Student: What is the target?

Tutor: It is the mycothiol-dependent maleylpyruvate isomerase metal-binding domain-containing protein of an Acidimicrobiaceae bacterium, or possibly one domain of it. The site is mostly helical, with neighbouring loops and short strands. Every structure and binding effect here is a computer prediction, not a measurement.

Student: The target sequence is: MTSIMEVHHARAMEVREALEAANRAFESELRKVGDEQWGLPTPCGEWDVRALVNHVLLGTRMSIQILDGMPRAEIIAGLNDEMLGASTDPVADFNRLAAQMCQGFAGPDGLEGMVVHPAGDFPRAMFAGSPMAQLTPGILGMRWVLSQHSMGRCSSSFGLTPNRNEKC

The starting design, an 84-residue minibinder, is: MIFSKAELKKALIEYAKDHDYIPAKPLLEFVKEVEENPKLSPEEIVEKLSELVEKFKKNDDDDDDDDLYELFYLLFYLFWLLII

The predicted pose of the binder on its target:
């Protein structure tokens, strides 16, 4: 019992640190989005930048709702919401949601017990993987888009590869 | 890093090759069913994913493992990609 609790404690610190780092990385990419870039396509299927960011915000809010014990039907009913529709400061909105989410895992019992996810019951410590599963593709998708459009194309032969020249 | 549903199938096949404890067939059948039935509601897709989650839980007789963490990470990713 004691060694199991010690293992959970070490894992809990690693999980919280990873989640905080992922939040900072997504915030960093989000800050780089210029006003004219929200309509650019991303690697995520039919999602432009606005849709990708909206889905990350939805997932962050869903994590808060799950950690707060919101009923499954109520969570699902909100998954089509437009999180960016009225937003004047998407970075501030993300940071507020990300902080609320991390607080849901904070404290000595923050990774103990179970959560009720729409798809089933999970240990709270395993559920911490859900926000990671959203942030990682969000970060990579944003980086891909911003690298394609932050530096112009100086070379005639390149398609989707990152620009290696600083002149453009 | 590509997030289309077609690329998801390829990724699941490759992931299952390296993780024999993951029953690749039920995962691929779930993704195929969602793709072939675009009129499924979010509630219906969640119900199907719930059934898959229960199946995986019943197969885990070990007390713990990092393998179960990786499996549920994949299921959380599928939830985000297909439902959100």
């Amino acid at each position: 019992m004691t060694s199991i609790m010690e293992v959970h404690h070490a894992r809990a610190m690693e999980v919280r640190e990873a989640l905080e780092a992922a939040n900072r990385a997504f915030e960093s990419e989000l800050r780089k989005v210029g006003d004219e870039q929200w309509g650019l396509p991303t690697p995520c299927g039919e999602w432009d930048v606005r849709a990708l960011v909206n889905h990350v915000l939805l997932g962050t809010r869903m994590s808060i709702q799950i950690l707060d014990g919101m009923p499954r039907a109520e969570i699902i009913a909100g998954l089509n919401d437009e999180m960016l529709g009225a937003s004047t400061d998407p970075v501030a909105d993300f940071n507020r949601l990300a902080a609320q989410m991390c607080q849901g895992f904070a404290g000595p019992d923050g990774l103990e017990g179970m959560v009720v996810h729409p798809a089933g019951d999970f240990p709270r410590a395993m559920f911490a993987g859900s926000p990671m599963a959203q942030l990682t593709p969000g970060i990579l998708g944003m980086r891909w888009v911003l690298s394609q459009h932050s530096m112009g194309r100086c070379s005639s032969s390149f398609g989707l590869t990152p620009n290696r020249n600083e002149k453009c | 890093m590509i997030f289309s549903k077609a690329e998801l199938k390829k990724a699941l096949i490759e992931y299952a090759k390296d993780h024999d404890y993951i029953p690749a067939k039920p995962l691929l059948e779930f993704v195929k069913e969602v793709e072939e039935n675009p009129k499924l509601s979010p509630e219906e897709i969640v119900e199907k994913l719930s059934e898959l989650v229960e199946k995986f839980k019943k197969n885990d007789d070990d007390d713990d493992d990092d393998d179960l963490y990786e499996l549920f990470y994949l299921l959380f990713y599928l939830f985000w990609l297909l439902i959100i």

What happens when the binder takes F3V, E47D, Y73F and I84A together?

Tutor: Computed binding goes down, so the starting design remains the template, the best so far on which each mutant is built. The binder shifts, and its Val3 meets target Glu166 instead of Pro43, Cys44 and Pro137. Asp47 keeps the salt bridge to target Arg72, but Phe73 loses a hydrogen bond to the target's Met132 backbone. Ala84 leaves target His55, Leu58, Met62 and Leu79 for Trp47. Smaller side chains may cover the site less well, though no single substitution can be blamed.

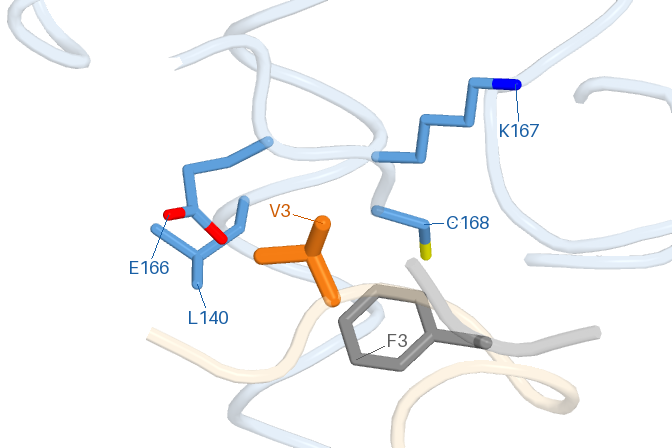
F3V near target Leu140, Glu166, Lys167 and Cys168, with the old binder laid onto the new pose, the old side chain gray, the new one orange and target residues blue. Each close-up shows one of several predicted models, with close polar atoms joined by dashes; the text counts only contacts that most of the models share.

Student: What about F79K?

Tutor: Computed binding drops sharply, and the mutant cannot be placed reliably on the target. In the template, Phe79 on the binder's fourth helix nestles among target Met62, Leu79, His117 and Pro118. Lysine probably brings a charge into largely nonpolar surroundings while giving up the ring's broad surface.

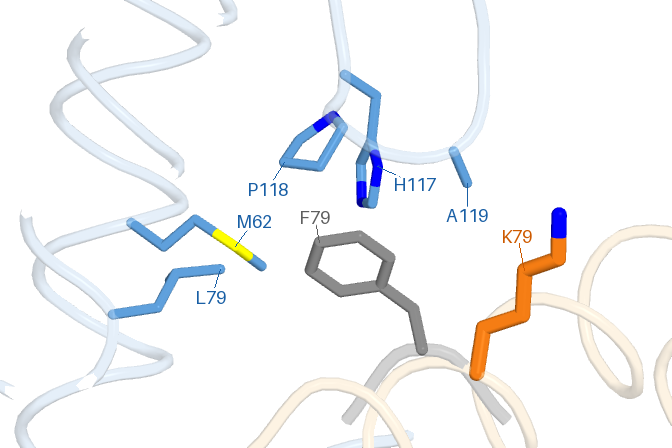
F79K with target Met62, Leu79, His117, Pro118 and Ala119.

Student: And P42K?

Tutor: Computed binding goes up, making this the new template. Pro42, in the binder's third helix, only grazes target Ile76, whereas lysine lies against target Leu79 and Asn80. Binder Phe79 also gains contact with target Ala119. Lysine's reach is a plausible reason, since its hydrocarbon stem can touch the surface while its charged tip stays in water.

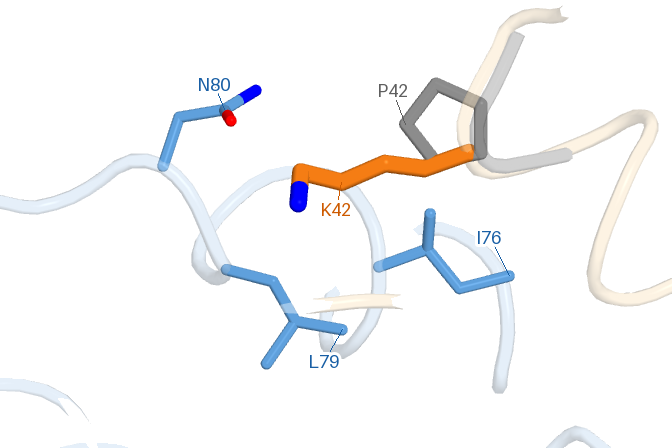
P42K with target Ile76, Leu79 and Asn80.

Student: How does the mutant with S50Y, Y69T, L74I and W80A fare?

Tutor: Computed binding falls steeply, with no dependable pose. In the template, Ser50 touches target Ala119, Tyr69 meets target His9, Arg11 and Met126, and Leu74 has no lasting partner. Binder Trp80 lies among target Trp47, Leu52, His55, Gln134 and Pro137, hydrogen-bonding to the His55 backbone. Removing that large ring is a likely cost, but the other substitutions may contribute.

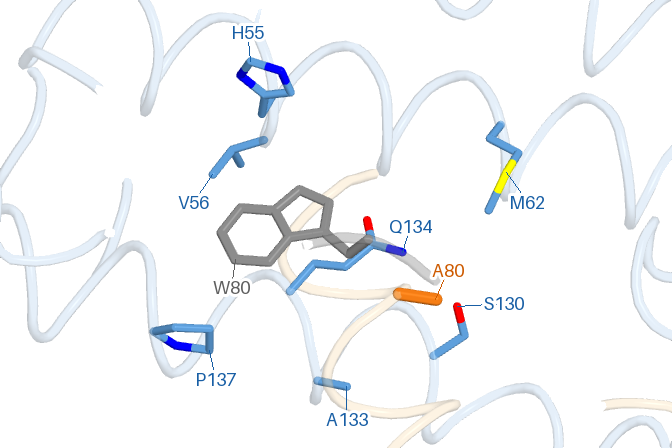
W80A laid onto the earlier design's pose, near target His55, Val56, Gln134 and Pro137.

Student: What does Y21S do?

Tutor: Computed binding holds steady, and the template stays. Neither tyrosine nor serine in this binder loop makes lasting contact with the target, which probably explains the tolerance.

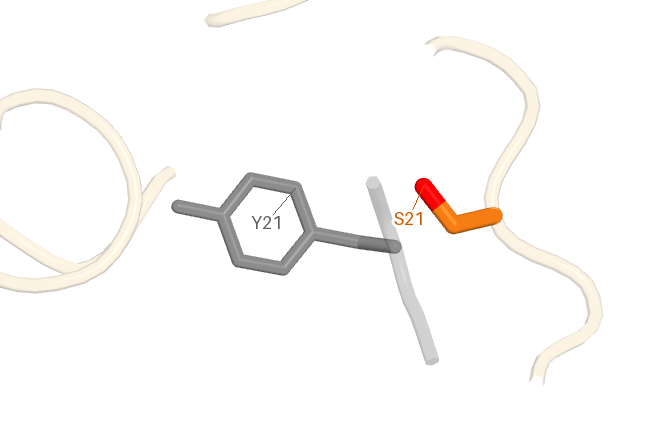
Y21S, with no target residue near enough to draw.

Student: And I84L, at the binder's C-terminus?

Tutor: It leaves computed binding about level and is not kept. The template's isoleucine brushes target His55, Leu58 and Leu79. Leucine rests against target Met62 and Leu79 and makes a backbone hydrogen bond to His55. Binder Lys42 gains hydrogen bonds too, while Phe79 loses target Ala119. Extra contacts evidently need not improve the prediction.

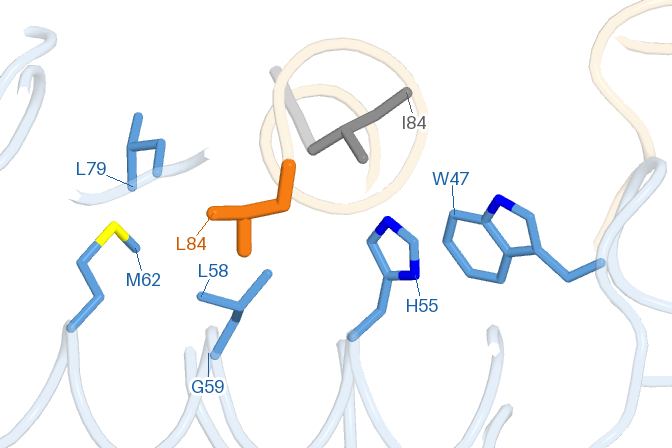
I84L with target His55, Leu58, Met62 and Leu79.

Student: What comes of Y15L, S50I, K57T and I83W?

Tutor: There is a large fall in computed binding, and no trustworthy pose. In the template, Tyr15 has no steady partner, Ser50 sits against target Ala119, Lys57 hydrogen-bonds to the target's Asp121 backbone, and Ile83 skims target Leu79. Bulkier residues at 50 and 83 might crowd the interface, or threonine might fall short of Asp121.

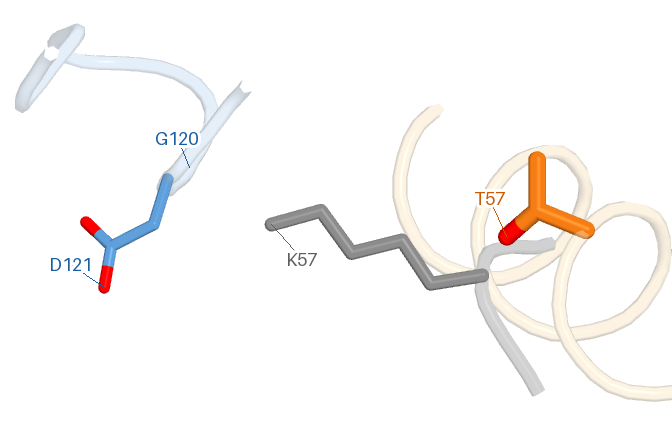
K57T with target Gly120 and Asp121.

Student: What about F3L, K42E, E47M and F76Y?

Tutor: Computed binding goes far down, and the binder's placement becomes uncertain. The template's Phe3 touches target Pro43 and Cys44, its Lys42 meets Leu79 and Asn80, and its Glu47 pairs with Arg72, a salt bridge methionine cannot make. Binder Phe76 is surrounded by target His117, Phe122, Met126, Phe127 and Ser130, where an added hydroxyl may fit poorly. These effects cannot be separated.

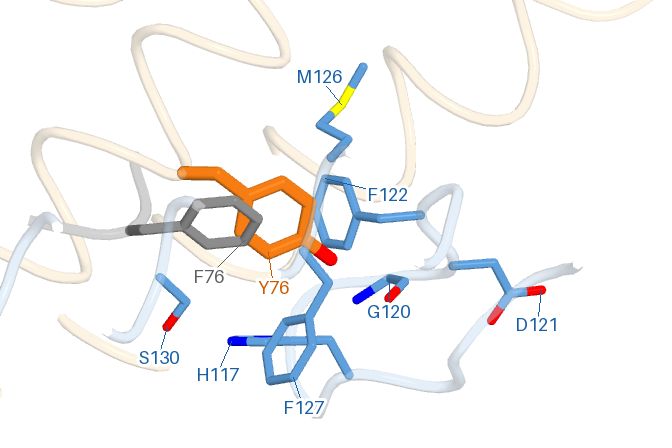
F76Y laid onto the earlier design's pose, near target His117, Phe122, Met126, Phe127 and Ser130.

Student: And E43L, K57E, E70Q and Y77K?

Tutor: Computed binding hardly moves, so the template stands. Binder position 43 loosens its contact with target Ile76, Glu57 loses the hydrogen bond to target Asp121, and position 70 still has no steady partner. Lys77 trades target Pro137 for Ala133, hydrogen-bonding to its backbone. Binder Tyr73 lets go of target Met132, while Ser50 gains a hydrogen bond to target Arg72. Gains and losses may cancel.

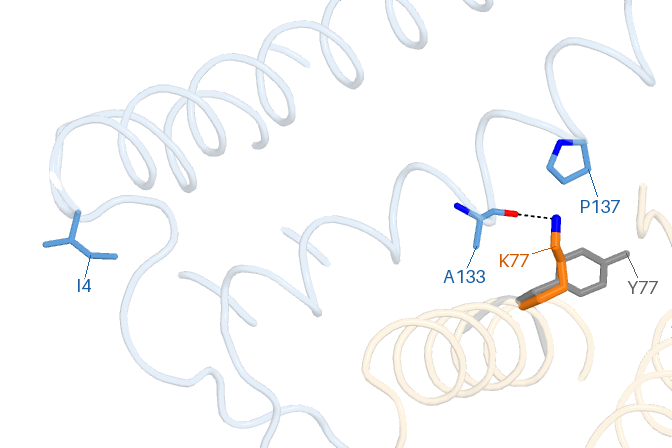
Y77K with target Ile4, Ala133 and Pro137.

Student: What does S50A do?

Tutor: Computed binding is essentially unchanged, and the template is retained. Alanine touches target Ala119 just as serine does, so the hydroxyl appears dispensable.

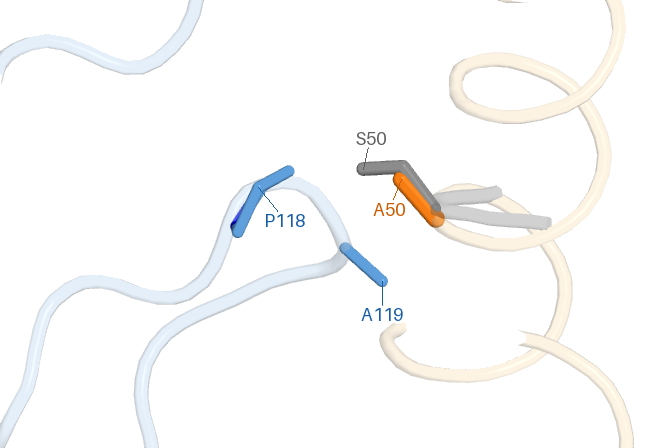
S50A with target Pro118 and Ala119.

Student: And S50A combined with M1S, I45K and K57Q?

Tutor: Computed binding rises, and this mutant becomes the template. Binder position 1 exchanges target Cys168 for a faint touch on Trp144, and position 45 has no steady partner before or after. Ala50 stays against target Ala119, and Gln57 preserves the hydrogen bond to the target's Asp121 backbone. The contacts don't explain the gain, and no one substitution can take the credit.

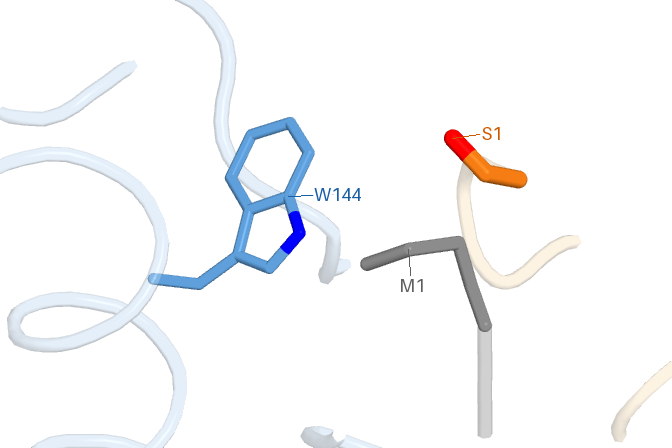
M1S near target Trp144, with the old binder laid onto the new pose.

Student: What happens with Y69I, Y73L, F79Y and W80F?

Tutor: Computed binding goes down heavily, with no reliable pose. All four sit on the binder's fourth helix, where Tyr69 covers target Ala125 and Met126, and Tyr73 covers Gly129, Met132 and Ala133. Phenylalanine at 80 lacks tryptophan's breadth and ring NH, while tyrosine at 79 adds a hydroxyl to a mostly nonpolar pocket. Shape seems to matter beyond hydrophobicity, though the individual costs are unknown.

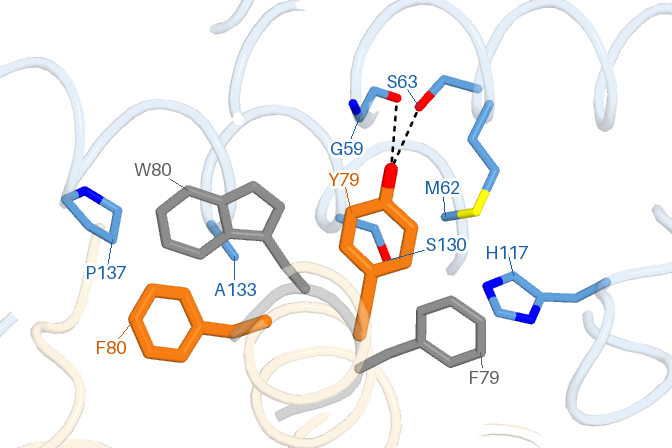
W80F and F79Y with target Gly59, Met62, His117, Ser130, Ala133 and Pro137.

Student: How about Y15L, E47Y, D65V and F79R?

Tutor: The drop in computed binding is large, and the pose is unresolved. In this template, Tyr15 and Glu47 have no steady target contact, and Asp65 only brushes target His8. Suspicion therefore falls on arginine at 79, which, like lysine, replaces a well-packed ring with a charge. This mutant does not isolate it, however.

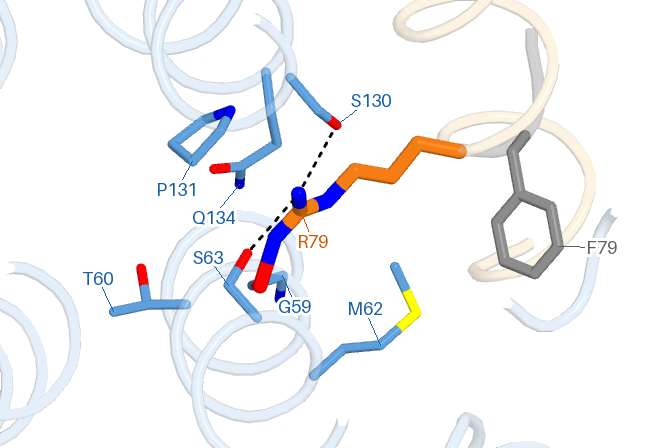
F79R with target Gly59, Met62, Ser63, Ser130 and Gln134.

Student: And F3S, E43A, V46L and W80D?

Tutor: Computed binding goes down a long way. Binder Ser3 leaves target Pro43, Lys167 and Cys168 for Pro137 and Leu140, Ala43 loses target Ile76, and Leu46 keeps valine's partners, target Ile76 and Pro118. Asp80 hydrogen-bonds to target His55 and touches Gln134, but no longer reaches Trp47, Leu52 or Pro137. A polar contact probably cannot replace that nonpolar coverage, though the other substitutions may share the blame.

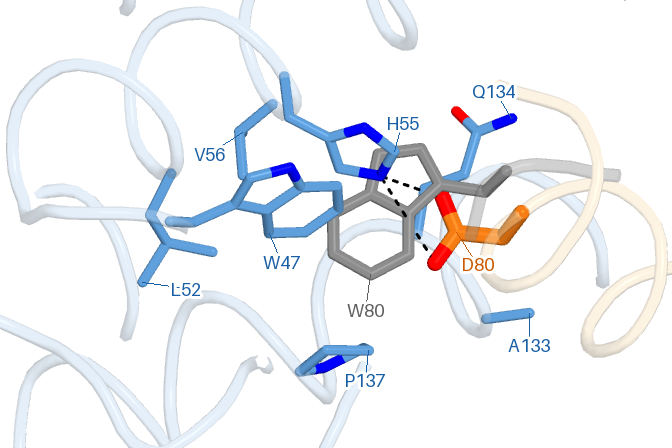
W80D with target Trp47, Leu52, His55, Gln134 and Pro137.

Student: What about F79H?

Tutor: Computed binding plunges, and no convincing pose emerges. Histidine keeps an aromatic ring at binder position 79, but a smaller, more polar one. The pocket formed by target Met62, Leu79, His117, Pro118 and Ala119 apparently prefers phenylalanine's size and nonpolar surface.

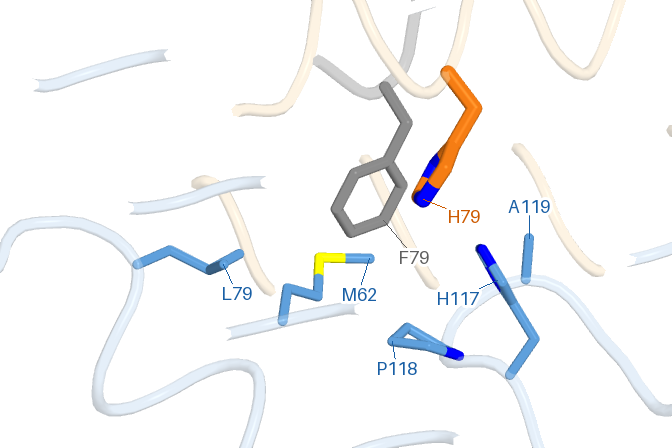
F79H with target Met62, Leu79, His117, Pro118 and Ala119.

Student: Which design is best overall?

Tutor: The one carrying P42K plus M1S, I45K, S50A and K57Q. Its computed binding is far above the starting design's, and its interface is confidently predicted.

Its sequence is: SIFSKAELKKALIEYAKDHDYIPAKPLLEFVKEVEENPKLSKEEKVEKLAELVEKFQKNDDDDDDDDLYELFYLLFYLFWLLII

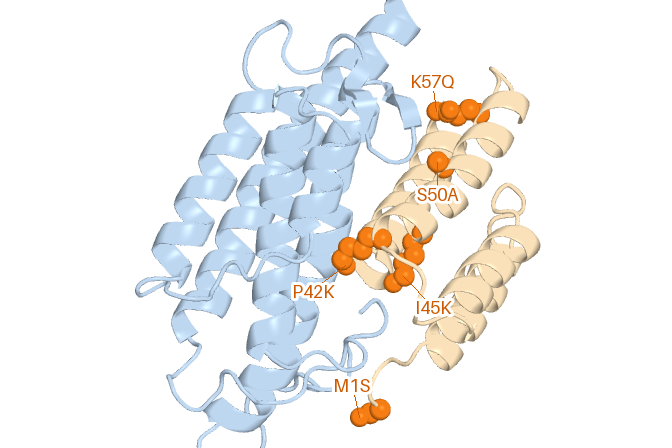
The final complex, with the target pale blue, the binder pale orange and side chains that differ from the start as orange spheres.

Student: So what does this target want from a binder?

Tutor: The predictions favor an aromatic face on the fourth helix. The clearest case is binder Phe79, by target Met62 and Pro118, where lysine or histidine alone is very costly. They also favor Trp80 by target His55 and Pro137, and Phe76 by target Phe122 and Phe127, though these are changed only alongside other residues. Binder Tyr69, Phe72 and Tyr73 extend that face over target Met126 through Ala133.

Around this core, they favor lysine at binder position 42 reaching target Leu79 and Asn80, a small residue at 50 against target Ala119, and isoleucine or leucine at 84. Glutamine at 57 can hydrogen-bond to the target's Asp121 backbone, though that bond appears optional. They argue against charge or added polarity at 76 and 79, shrinking Trp80, and probably bulk at 50.